# Interface changes in a nanobody designed against a LysR family regulator

The target was a LysR family transcriptional regulator from Pseudomonadota.

Target sequence: FDSAALDCLAALADELGFERAALRLAITQSAVSQRMRALEAQVGQPLVVRSRPLRLTEAGKVLLRFARQMQALQVDVARVLGERVAP

Starting nanobody binder, numbered sequentially along the chain: QVQLVESGGGLVQAGGSLRLSCAASGYTLIINTNGWYRQAPGKERELVAGIEWSSDEQYYADSVKGRFTISRDNAKNTVYLQMNSLKPEDTAVYYCAAYLIGSYLLAYWGQGTQVTVSS

Here is the predicted structure of the unmutated complex.
């Protein structure tokens, strides 16, 4: 899975809206939508339901758990490398 | 450890211009996106502009489109915000952010620089 697309899924879950997720990611709403369409095509199922508030499908919840684990690993790597490189 | 230092803030009359700089130091190799945010007293922090490193795509809040320009200098690890046609409502503390590859949750923030626009 593409990490930028997984970040879009995680941001949508956190912000419960495409506009707020896009602003959080510092990209356009169309970029968020395109990444989500690509991720849904790869999974073969919808991942979000455009309701008020926005909610995840069961497939979306499964993939969100993976996205969160990947984010945690990336934070750990950046923390360790940042500390080892700092003067 | 990544450190971000903003500079270029100050007092300016309406219609004037300022250029903010955000210099990054430390382990900057995996920065993917930079953003400029601002927070006025009593308001929530809002995105002003963003730039993605890989695509060089730029994003702007509607309130600053046509007036502000985000850019970067890879050789200096520095991101700029050119602010033209400044208005009193642009008065805020401006923060730069750097987002690392693969996570918007992993962000580094500067201490902020005050921009004050007088009428």
């Amino acid at each position: 899975f593409d990490s930028a697309a997984l970040d879009c899924l995680a941001a949508l879950a956190d912000e419960l809206g495409f506009e707020r997720a896009a602003l959080r990611l510092a990209i356009t709403q169309s970029a968020v939508s395109q990444r989500m369409r690509a991720l849904e095509a790869q999974v073969g199922q919808p991942l979000v339901v455009r309701s008020r508030p926005l909610r995840l499908t069961e497939a979306g919840k499964v993939l969100l758990r993976f996205a969160r684990q990947m984010q945690a690993l990336q934070v750990d790597v950046a923390r360790v490398l940042g500390e080892r490189v700092a003067p | 450890q990544v450190q971000l230092v903003e500079s270029g803030g100050g007092l300016v009359q309406a219609g004037g211009s300022l250029r903010l700089s955000c210099a990054a130091s430390g382990y900057t190799l995996i920065i993917n996106t930079n953003g400029w945010y601002r927070q006025a007293p009593g308001k929530e922090r809002e995105l002003v502009a963003g730039i993605e490193w890989s695509s060089d795509e730029q994003y702007y809040a509607d309130s600053v489109k046509g007036r502000f320009t985000i850019s970067r200098d890879n050789a200096k690890n520095t991101v700029y915000l050119q602010m033209n046609s400044l208005k009193p409502e642009d008065t805020a503390v401006y923060y730069c952010a750097a987002y690392l590859i693969g996570s918007y949750l992993l962000a580094y923030w500067g201490q902020g620089t005050q921009v004050t626009v007088s009428s």

All structures and outcomes described here were predicted by a model, and none was measured experimentally.

## Mutant 1

The binder received Glu52Ile and Tyr59Ile in CDR2 and Leu105Asn in CDR3. The starting design, its parent, had no reliable pose from which to read contacts. Relative to the parent, the mutant was predicted to bind worse. It could not be placed reliably either and was dropped.

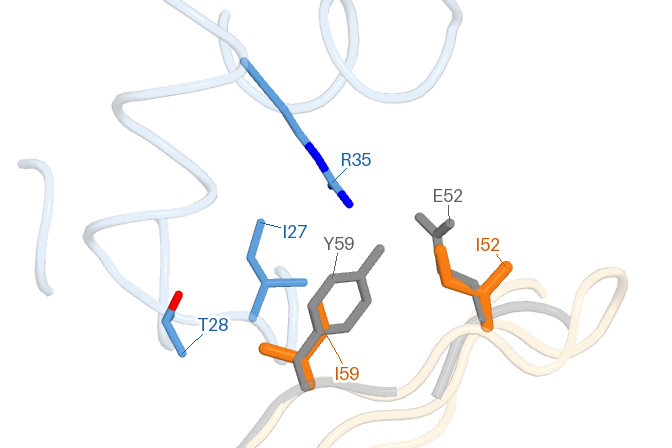
Tyr59Ile and Glu52Ile near target Ile27, Thr28 and Arg35, with the parent overlaid on the mutant's pose (old side chains gray, new ones orange, target blue). In every panel, a dashed line is a polar contact in that particular model; the text follows the consensus of the predictions, so the two can differ.

## Mutant 2

Gly50Val and Tyr59Asn in CDR2 and Ser103Leu in CDR3 replaced residues with unknown contacts. Given these changes, the model expected diminished binding. No dependable pose emerged to explain why.

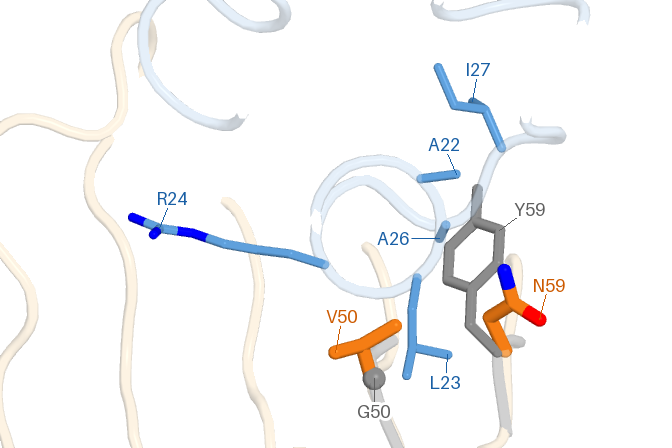
Tyr59Asn and Gly50Val near target Ala26 and Ile27, with the parent overlaid on the mutant's pose.

## Mutant 3

Gly50Thr in CDR2 joined Tyr99Leu and Gly102Asp in CDR3, again at positions without known partners. The model suggested that the changes loosened binding. The placement remained uncertain, and the parent was kept.

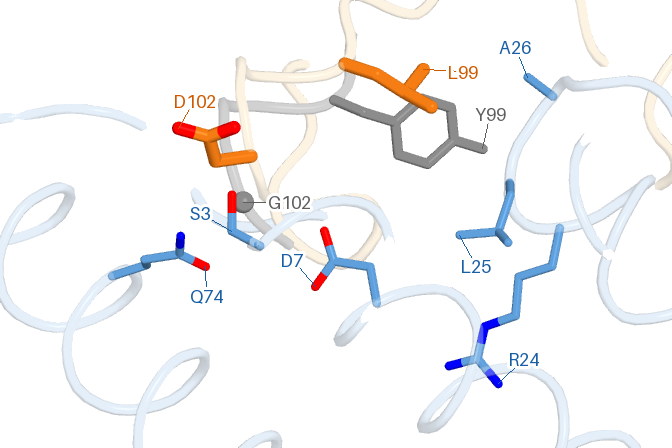
Gly102Asp and Tyr99Leu near target Asp7, Leu25 and Gln74.

## Mutant 4

Leu29Phe in CDR1 joined Tyr99Arg and Leu105Asn in CDR3, also at positions without known partners. Together they strongly favored predicted binding, and this mutant became the parent.

In the now well-defined complex, binder Arg99 formed a salt bridge with target Asp7 and lay against target Leu25. Phe29 rested on target Leu81, and Asn105 grazed target Arg24. Arginine's charged tip and long aliphatic stem plausibly suited this mixed acidic and nonpolar patch, although no change was tested alone.

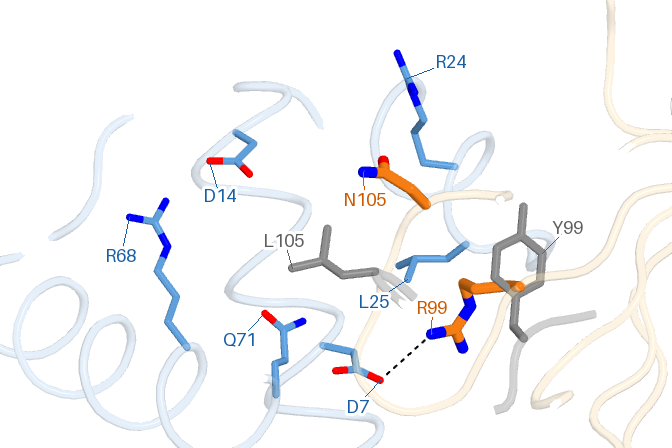
Tyr99Arg and Leu105Asn near target Asp7, Arg24 and Leu25.

## Mutant 5

The changes were Tyr27Trp, Phe29Asp and Ser103Val. In CDR1, Tyr27 had contacted target Leu81, Gly82 and Val85, hydrogen-bonding to the Gly82 backbone, and Phe29 had shared Leu81. Ser103 had brushed target Gln71. The mutant was predicted to bind far worse than the parent. It lacked a reliable pose, perhaps partly because a charged aspartate was a poor partner for leucine.

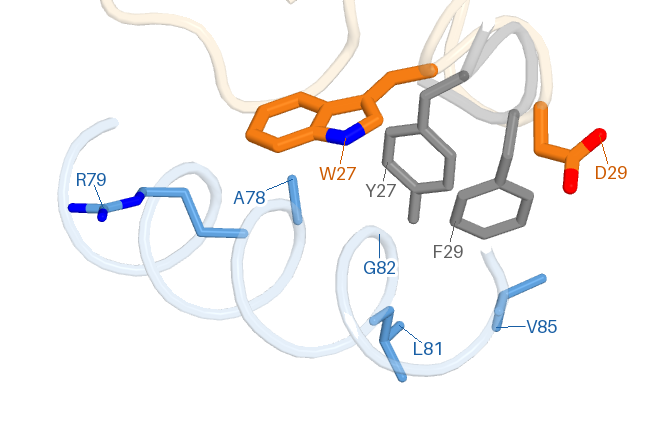
Tyr27Trp and Phe29Asp near target Leu81, Gly82 and Val85.

## Mutant 6

Asn34Phe and Gly35Tyr altered CDR1 residues that had lightly touched target Ala26, and Asn105His altered one beside target Arg24. The model expected greatly diminished binding. The binder could no longer be placed with confidence, and the two added CDR1 rings may have lacked room.

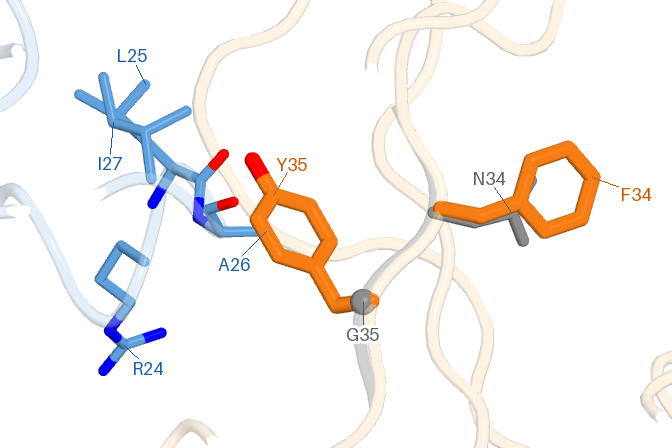
Gly35Tyr and Asn34Phe, overlaid on the parent's pose, near target Leu25 and Ala26.

## Mutant 7

Tyr27Ser removed the ring lying against target Leu81, Gly82 and Val85. It came with Gly50Phe and Leu106Ile, at positions that had only faint contacts around target Ala26. Modeling suggested much looser binding than the parent's. With no trustworthy pose, lost packing and added bulk could not be separated as causes.

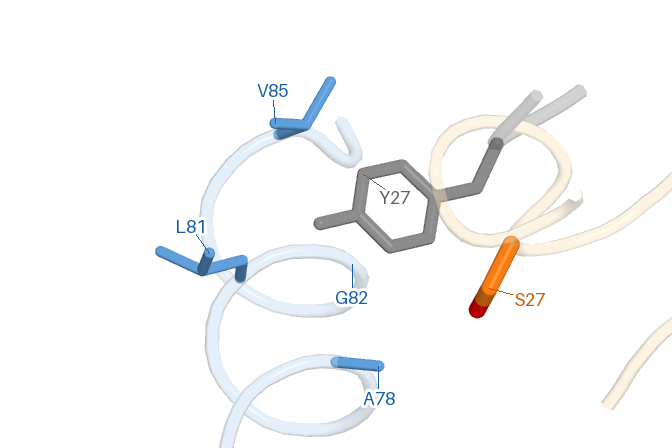
Tyr27Ser near target Leu81, Gly82 and Val85.

## Mutant 8

Tyr27Ser and Phe29Trp changed two partners of target Leu81, while Glu52Gln neutralized a residue salt-bridged to target Arg35. The combination disfavored predicted binding.

Ser27 made no lasting contact, Trp29 lay against target Gly82, and Gln52 only skimmed target Leu25, Ile27 and Arg35. Binder Arg99 lost its packing with target Leu25, and binder Gly102 its backbone hydrogen bond to target Gln74. The missing tyrosine ring and charge pair probably both contributed.

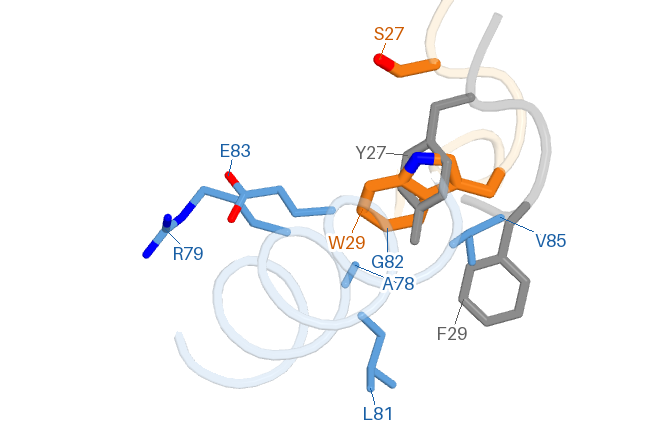
Tyr27Ser and Phe29Trp near target Leu81, Gly82 and Val85.

## Mutant 9

Thr33Ala, Ile101Leu and Asn105Thr replaced residues in marginal contact with the target, respectively at Leu25 and Ala26, at Gln74 and Val75, and at Arg24. Relative to the parent, predicted binding was worse.

Leu101 packed against target Gln74, and binder Arg99 gained a hydrogen bond to the target Leu25 backbone. Thr105 still grazed target Arg24, but binder Tyr104 stopped packing there and Ala33 had no stable partner. These losses may have outweighed the gains.

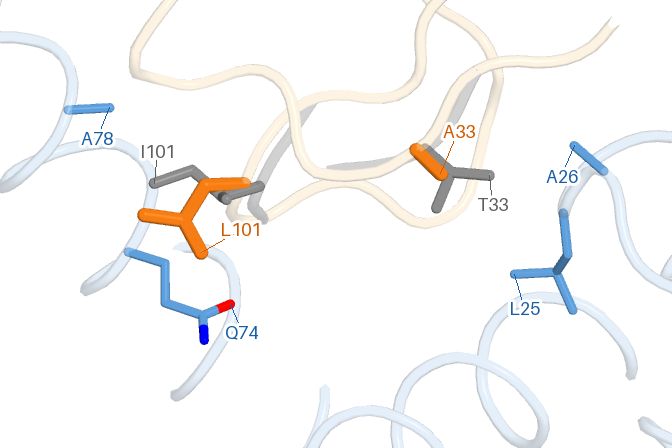
Ile101Leu and Thr33Ala near target Leu25, Ala26 and Gln74.

## Mutant 10

Asn34Met, Asn105Ala and Leu106Met changed residues that between them had brushed target Leu23, Arg24 and Ala26. Given these changes, the model expected diminished binding.

Met106 settled against target Ala26, Ala105 stayed near target Arg24, and Met34 found no steady partner. The cost may have been indirect, since binder Tyr27 lost its packing with target Val85 and binder Gly102 its hydrogen bond to target Gln74.

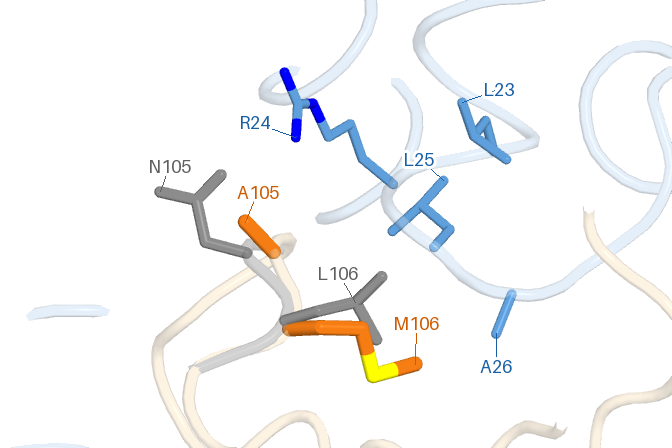
Leu106Met and Asn105Ala near target Arg24 and Ala26.

## Mutant 11

Trp53Phe and Gln58Thr altered CDR2 residues without persistent target contacts, and Asn105Thr altered one that had grazed target Arg24. The modeled complex suggested looser binding. Contacts at all three positions were essentially unchanged and explained little, although binder Gly102 again lost its hydrogen bond to target Gln74.

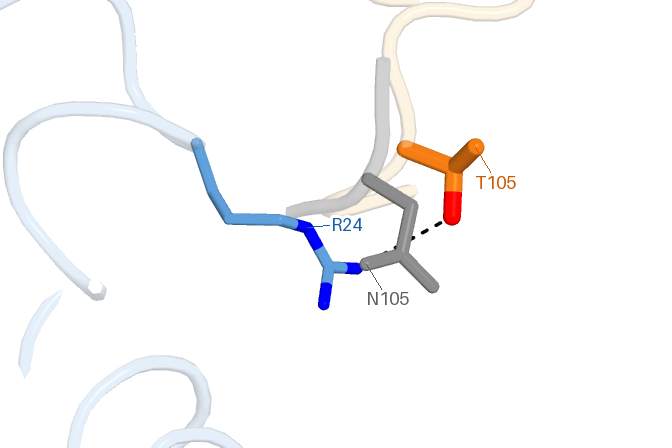
Asn105Thr near target Arg24.

## Mutant 12

Gln58Thr in CDR2 joined Ile101Leu and Ala107Leu in CDR3. Of the old residues, only Ile101 had reached the target, lightly touching Gln74 and Val75. The changes strongly favored predicted binding, and this mutant became the parent.

Leu101 packed against target Gln74 and Val77, and Leu107 against target Arg24, while Thr58 made no steady contact. The pose shifted: binder Tyr27 left its former packing partners for target Arg84, binder Ser25 met target Val85, and binder Gly26 formed a backbone hydrogen bond with that valine.

The leucines plausibly improved the fit against two helical surfaces. Gln58Thr and Ile101Leu had each appeared in a poorer mutant, but alongside other changes including Asn105Thr, so the gain could not be assigned to Ala107Leu alone.

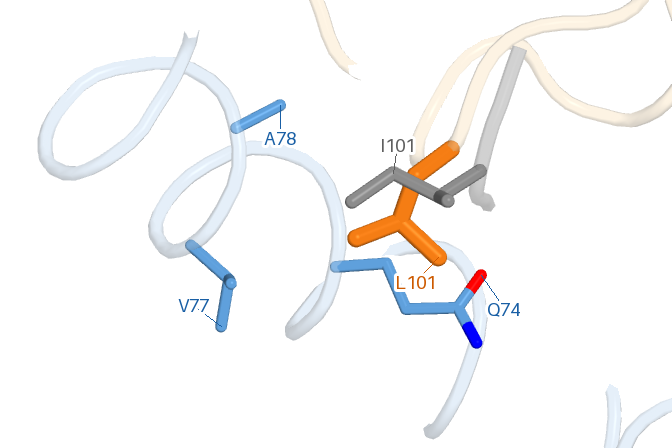
Ile101Leu near target Gln74, Val77 and Ala78.

## Mutant 13

The changes were Tyr27Phe, Gly35Phe and Tyr59Leu. Tyr27 had rested on target Arg84, and Gly35 had skimmed target Ala26. Tyr59 had covered target Ile27, Thr28 and Ala31 and hydrogen-bonded to target Arg35. The mutant was predicted to bind far worse than the parent. No reliable pose remained, possibly because Leu59 could not make that hydrogen bond or because Phe35 crowded the interface.

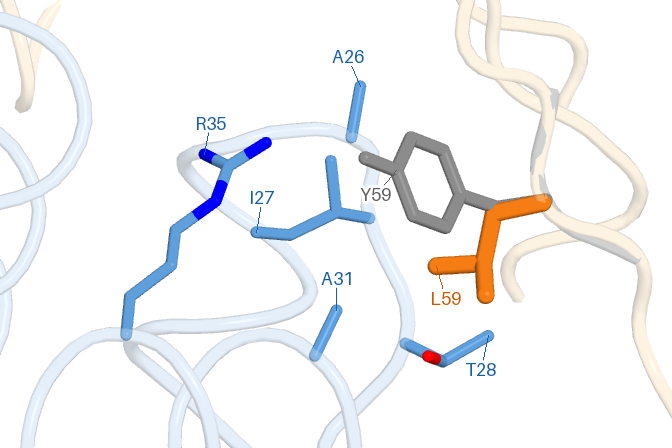
Tyr59Leu, overlaid on the parent's pose, near target Ile27, Thr28, Ala31 and Arg35.

## Mutant 14

Gly50Gln enlarged a residue close to target Ala26. Asn105Glu and Leu107Glu replaced two packing partners of target Arg24, the first also hydrogen-bonded to the target Asp7 backbone. The model expected sharply diminished binding. The pose became uncertain. Although Arg24 is positive, nearby target acids such as Asp7 and Asp14 may have repelled the glutamates.

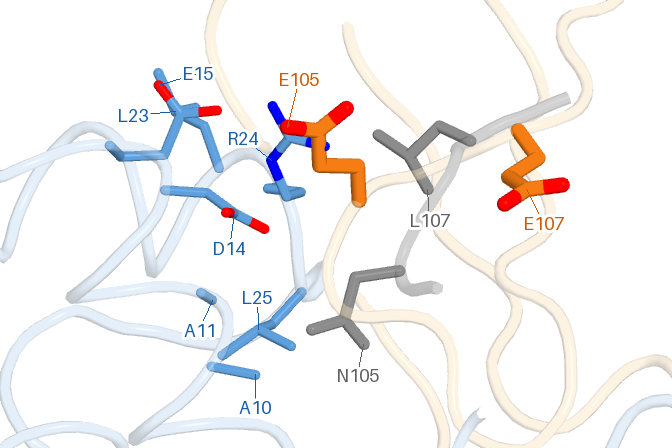
Asn105Glu and Leu107Glu, overlaid on the parent's pose, near target Asp14, Glu15 and Arg24.

## Mutant 15

Tyr27Glu and Ile30Leu changed CDR1 residues that had contacted target Arg84 and the Leu81–Gly82 pair, respectively. Arg99Ile replaced the salt-bridge partner of target Asp7. The modeled complex suggested much looser binding.

Ile99 only brushed target residues 24–26. CDR1 shifted toward target Arg79, which paired with Glu27 and contacted Leu30, and it lost backbone hydrogen bonds to target Glu83 and Val85. The new salt bridge apparently could not compensate for these bonds and the Asp7 pairing.

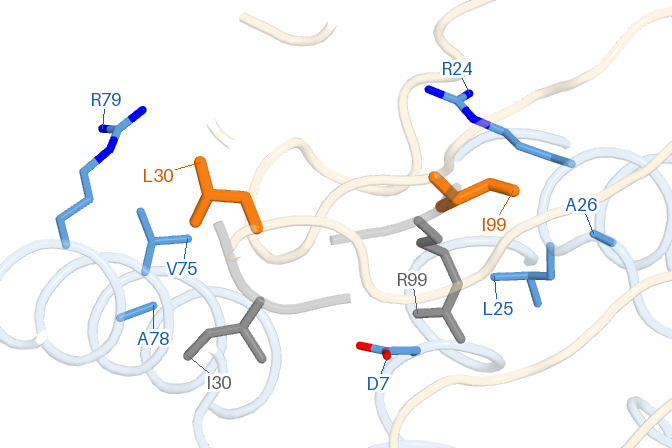
Ile30Leu and Arg99Ile near target Asp7, Leu25, Val75 and Arg79.

## Mutant 16

CDR3 received Arg99Leu, Leu101Arg and Tyr104Pro. Arg99 had engaged target Asp7 and Leu25, and Leu101 target Gln74 and Val77. Tyr104 had lain on target Gln71 and Ala72, hydrogen-bonding to the latter's backbone. The changes strongly disfavored predicted binding.

Leu99 kept target Leu25 without the salt bridge, Arg101 kept only target Gln74, and Pro104 made glancing contacts. Binder residues 25–27 lost their contacts with target Arg84 and Val85, suggesting that weaker CDR3 anchoring also unsettled CDR1.

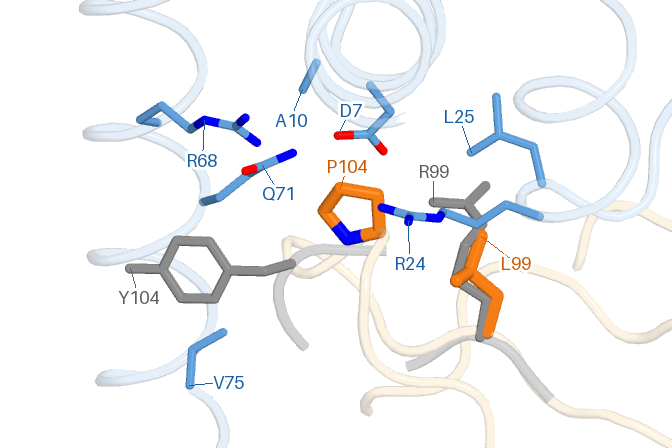
Tyr104Pro and Arg99Leu near target Asp7, Leu25 and Gln71.

## Mutant 17

Phe29Leu shrank a residue lying on target Glu83 and Val85, while Leu101Gly and Tyr104Thr shrank two along the target helix spanning Gln71 to Val77. Relative to the parent, predicted binding was far worse.

Leu29 had no stable contact, Gly101 scarcely reached target Gln74, and Thr104 grazed target Gln71. Binder residues 25–27 again lost their contacts. The smaller side chains probably left too little packing surface.

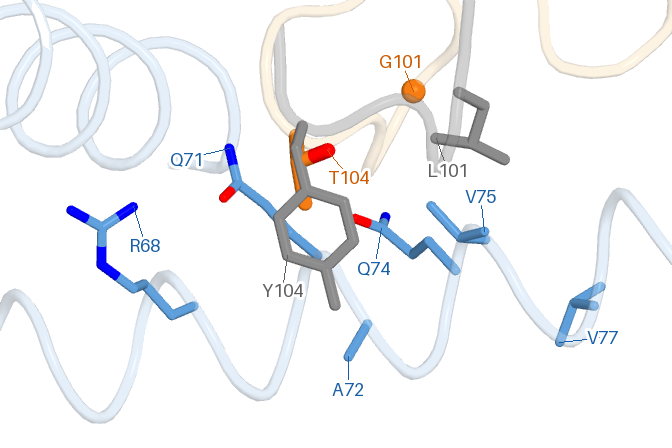
Tyr104Thr and Leu101Gly near target Gln71, Ala72, Gln74 and Val77.

## Mutant 18

The changes were Thr33Ile, Ser55Asp and Tyr104Pro. Thr33 had skimmed target Leu25 and Ala26, Ser55 had lacked a steady partner, and Tyr104 had covered target Gln71 and Ala72. The model expected greatly diminished binding. No dependable pose was found. Proline removed the aromatic ring and may also have distorted CDR3.

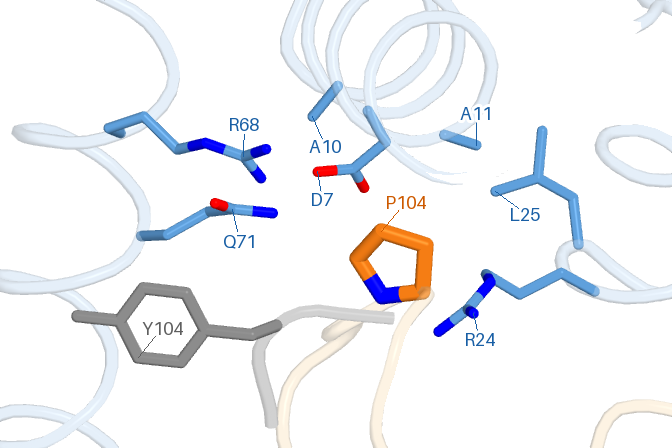
Tyr104Pro, overlaid on the parent's pose, near target Asp7, Arg68 and Gln71.

## Mutant 19

Tyr59Leu, Tyr104Thr and Asn105Asp replaced residues hydrogen-bonded to target Arg35, Ala72 and Asp7, respectively. Modeling suggested much looser binding than the parent's. The binder could not be placed reliably. Losing two rings probably hurt, and aspartate lacks the amide with which asparagine can donate a hydrogen bond.

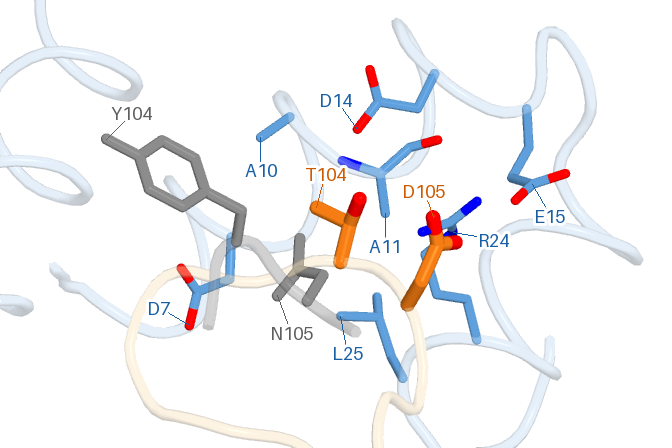
Tyr104Thr and Asn105Asp, overlaid on the parent's pose, near target Asp7, Asp14 and Arg24.

## Resulting design and target preferences

Mutant 12 was the best predicted binder and far surpassed the start. It carried Leu29Phe, Tyr99Arg and Leu105Asn from mutant 4, plus Gln58Thr, Ile101Leu and Ala107Leu.

Final sequence: QVQLVESGGGLVQAGGSLRLSCAASGYTFIINTNGWYRQAPGKERELVAGIEWSSDETYYADSVKGRFTISRDNAKNTVYLQMNSLKPEDTAVYYCAARLLGSYNLLYWGQGTQVTVSS

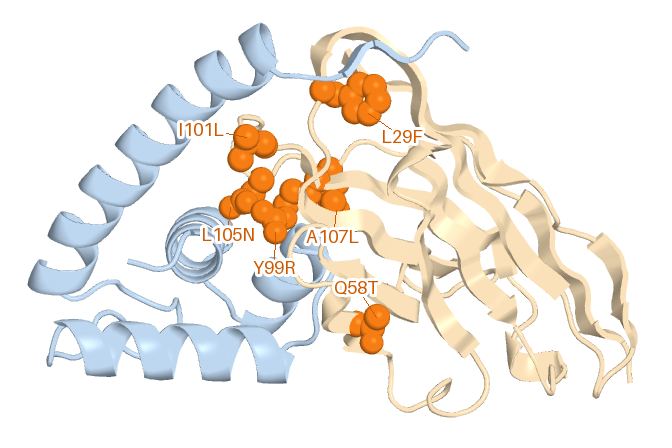
The final complex, with the target pale blue, the binder pale orange and side chains that differ from the start as orange spheres.

Because changes always came in groups, preferences at single positions remained inferences. In CDR3, the predictions favored a long, positive Arg99 against target Asp7 and Leu25, with nonpolar Leu101 and aromatic Tyr104 along the target's Gln71–Val77 helical stretch. Uncharged Asn105 and Leu107 suited target Arg24, with the asparagine also bonding to the target Asp7 backbone.

In CDR1, they favored backbone pairing of Gly26, Thr28 and Phe29 with the target's Glu83–Val85 strand, supported by bulky Tyr27, Phe29 and Ile30. In CDR2, acidic Glu52 and hydrogen-bonding Tyr59 engaged target Arg35. Framework Tyr37 and Leu47, never varied, packed around target Ala26.

The predictions disfavored mutants that enlarged binder Gly35 or Gly50, placed acids at binder positions 29, 105 or 107, removed either salt bridge, or gave up the tyrosine ring at binder position 59 or 104.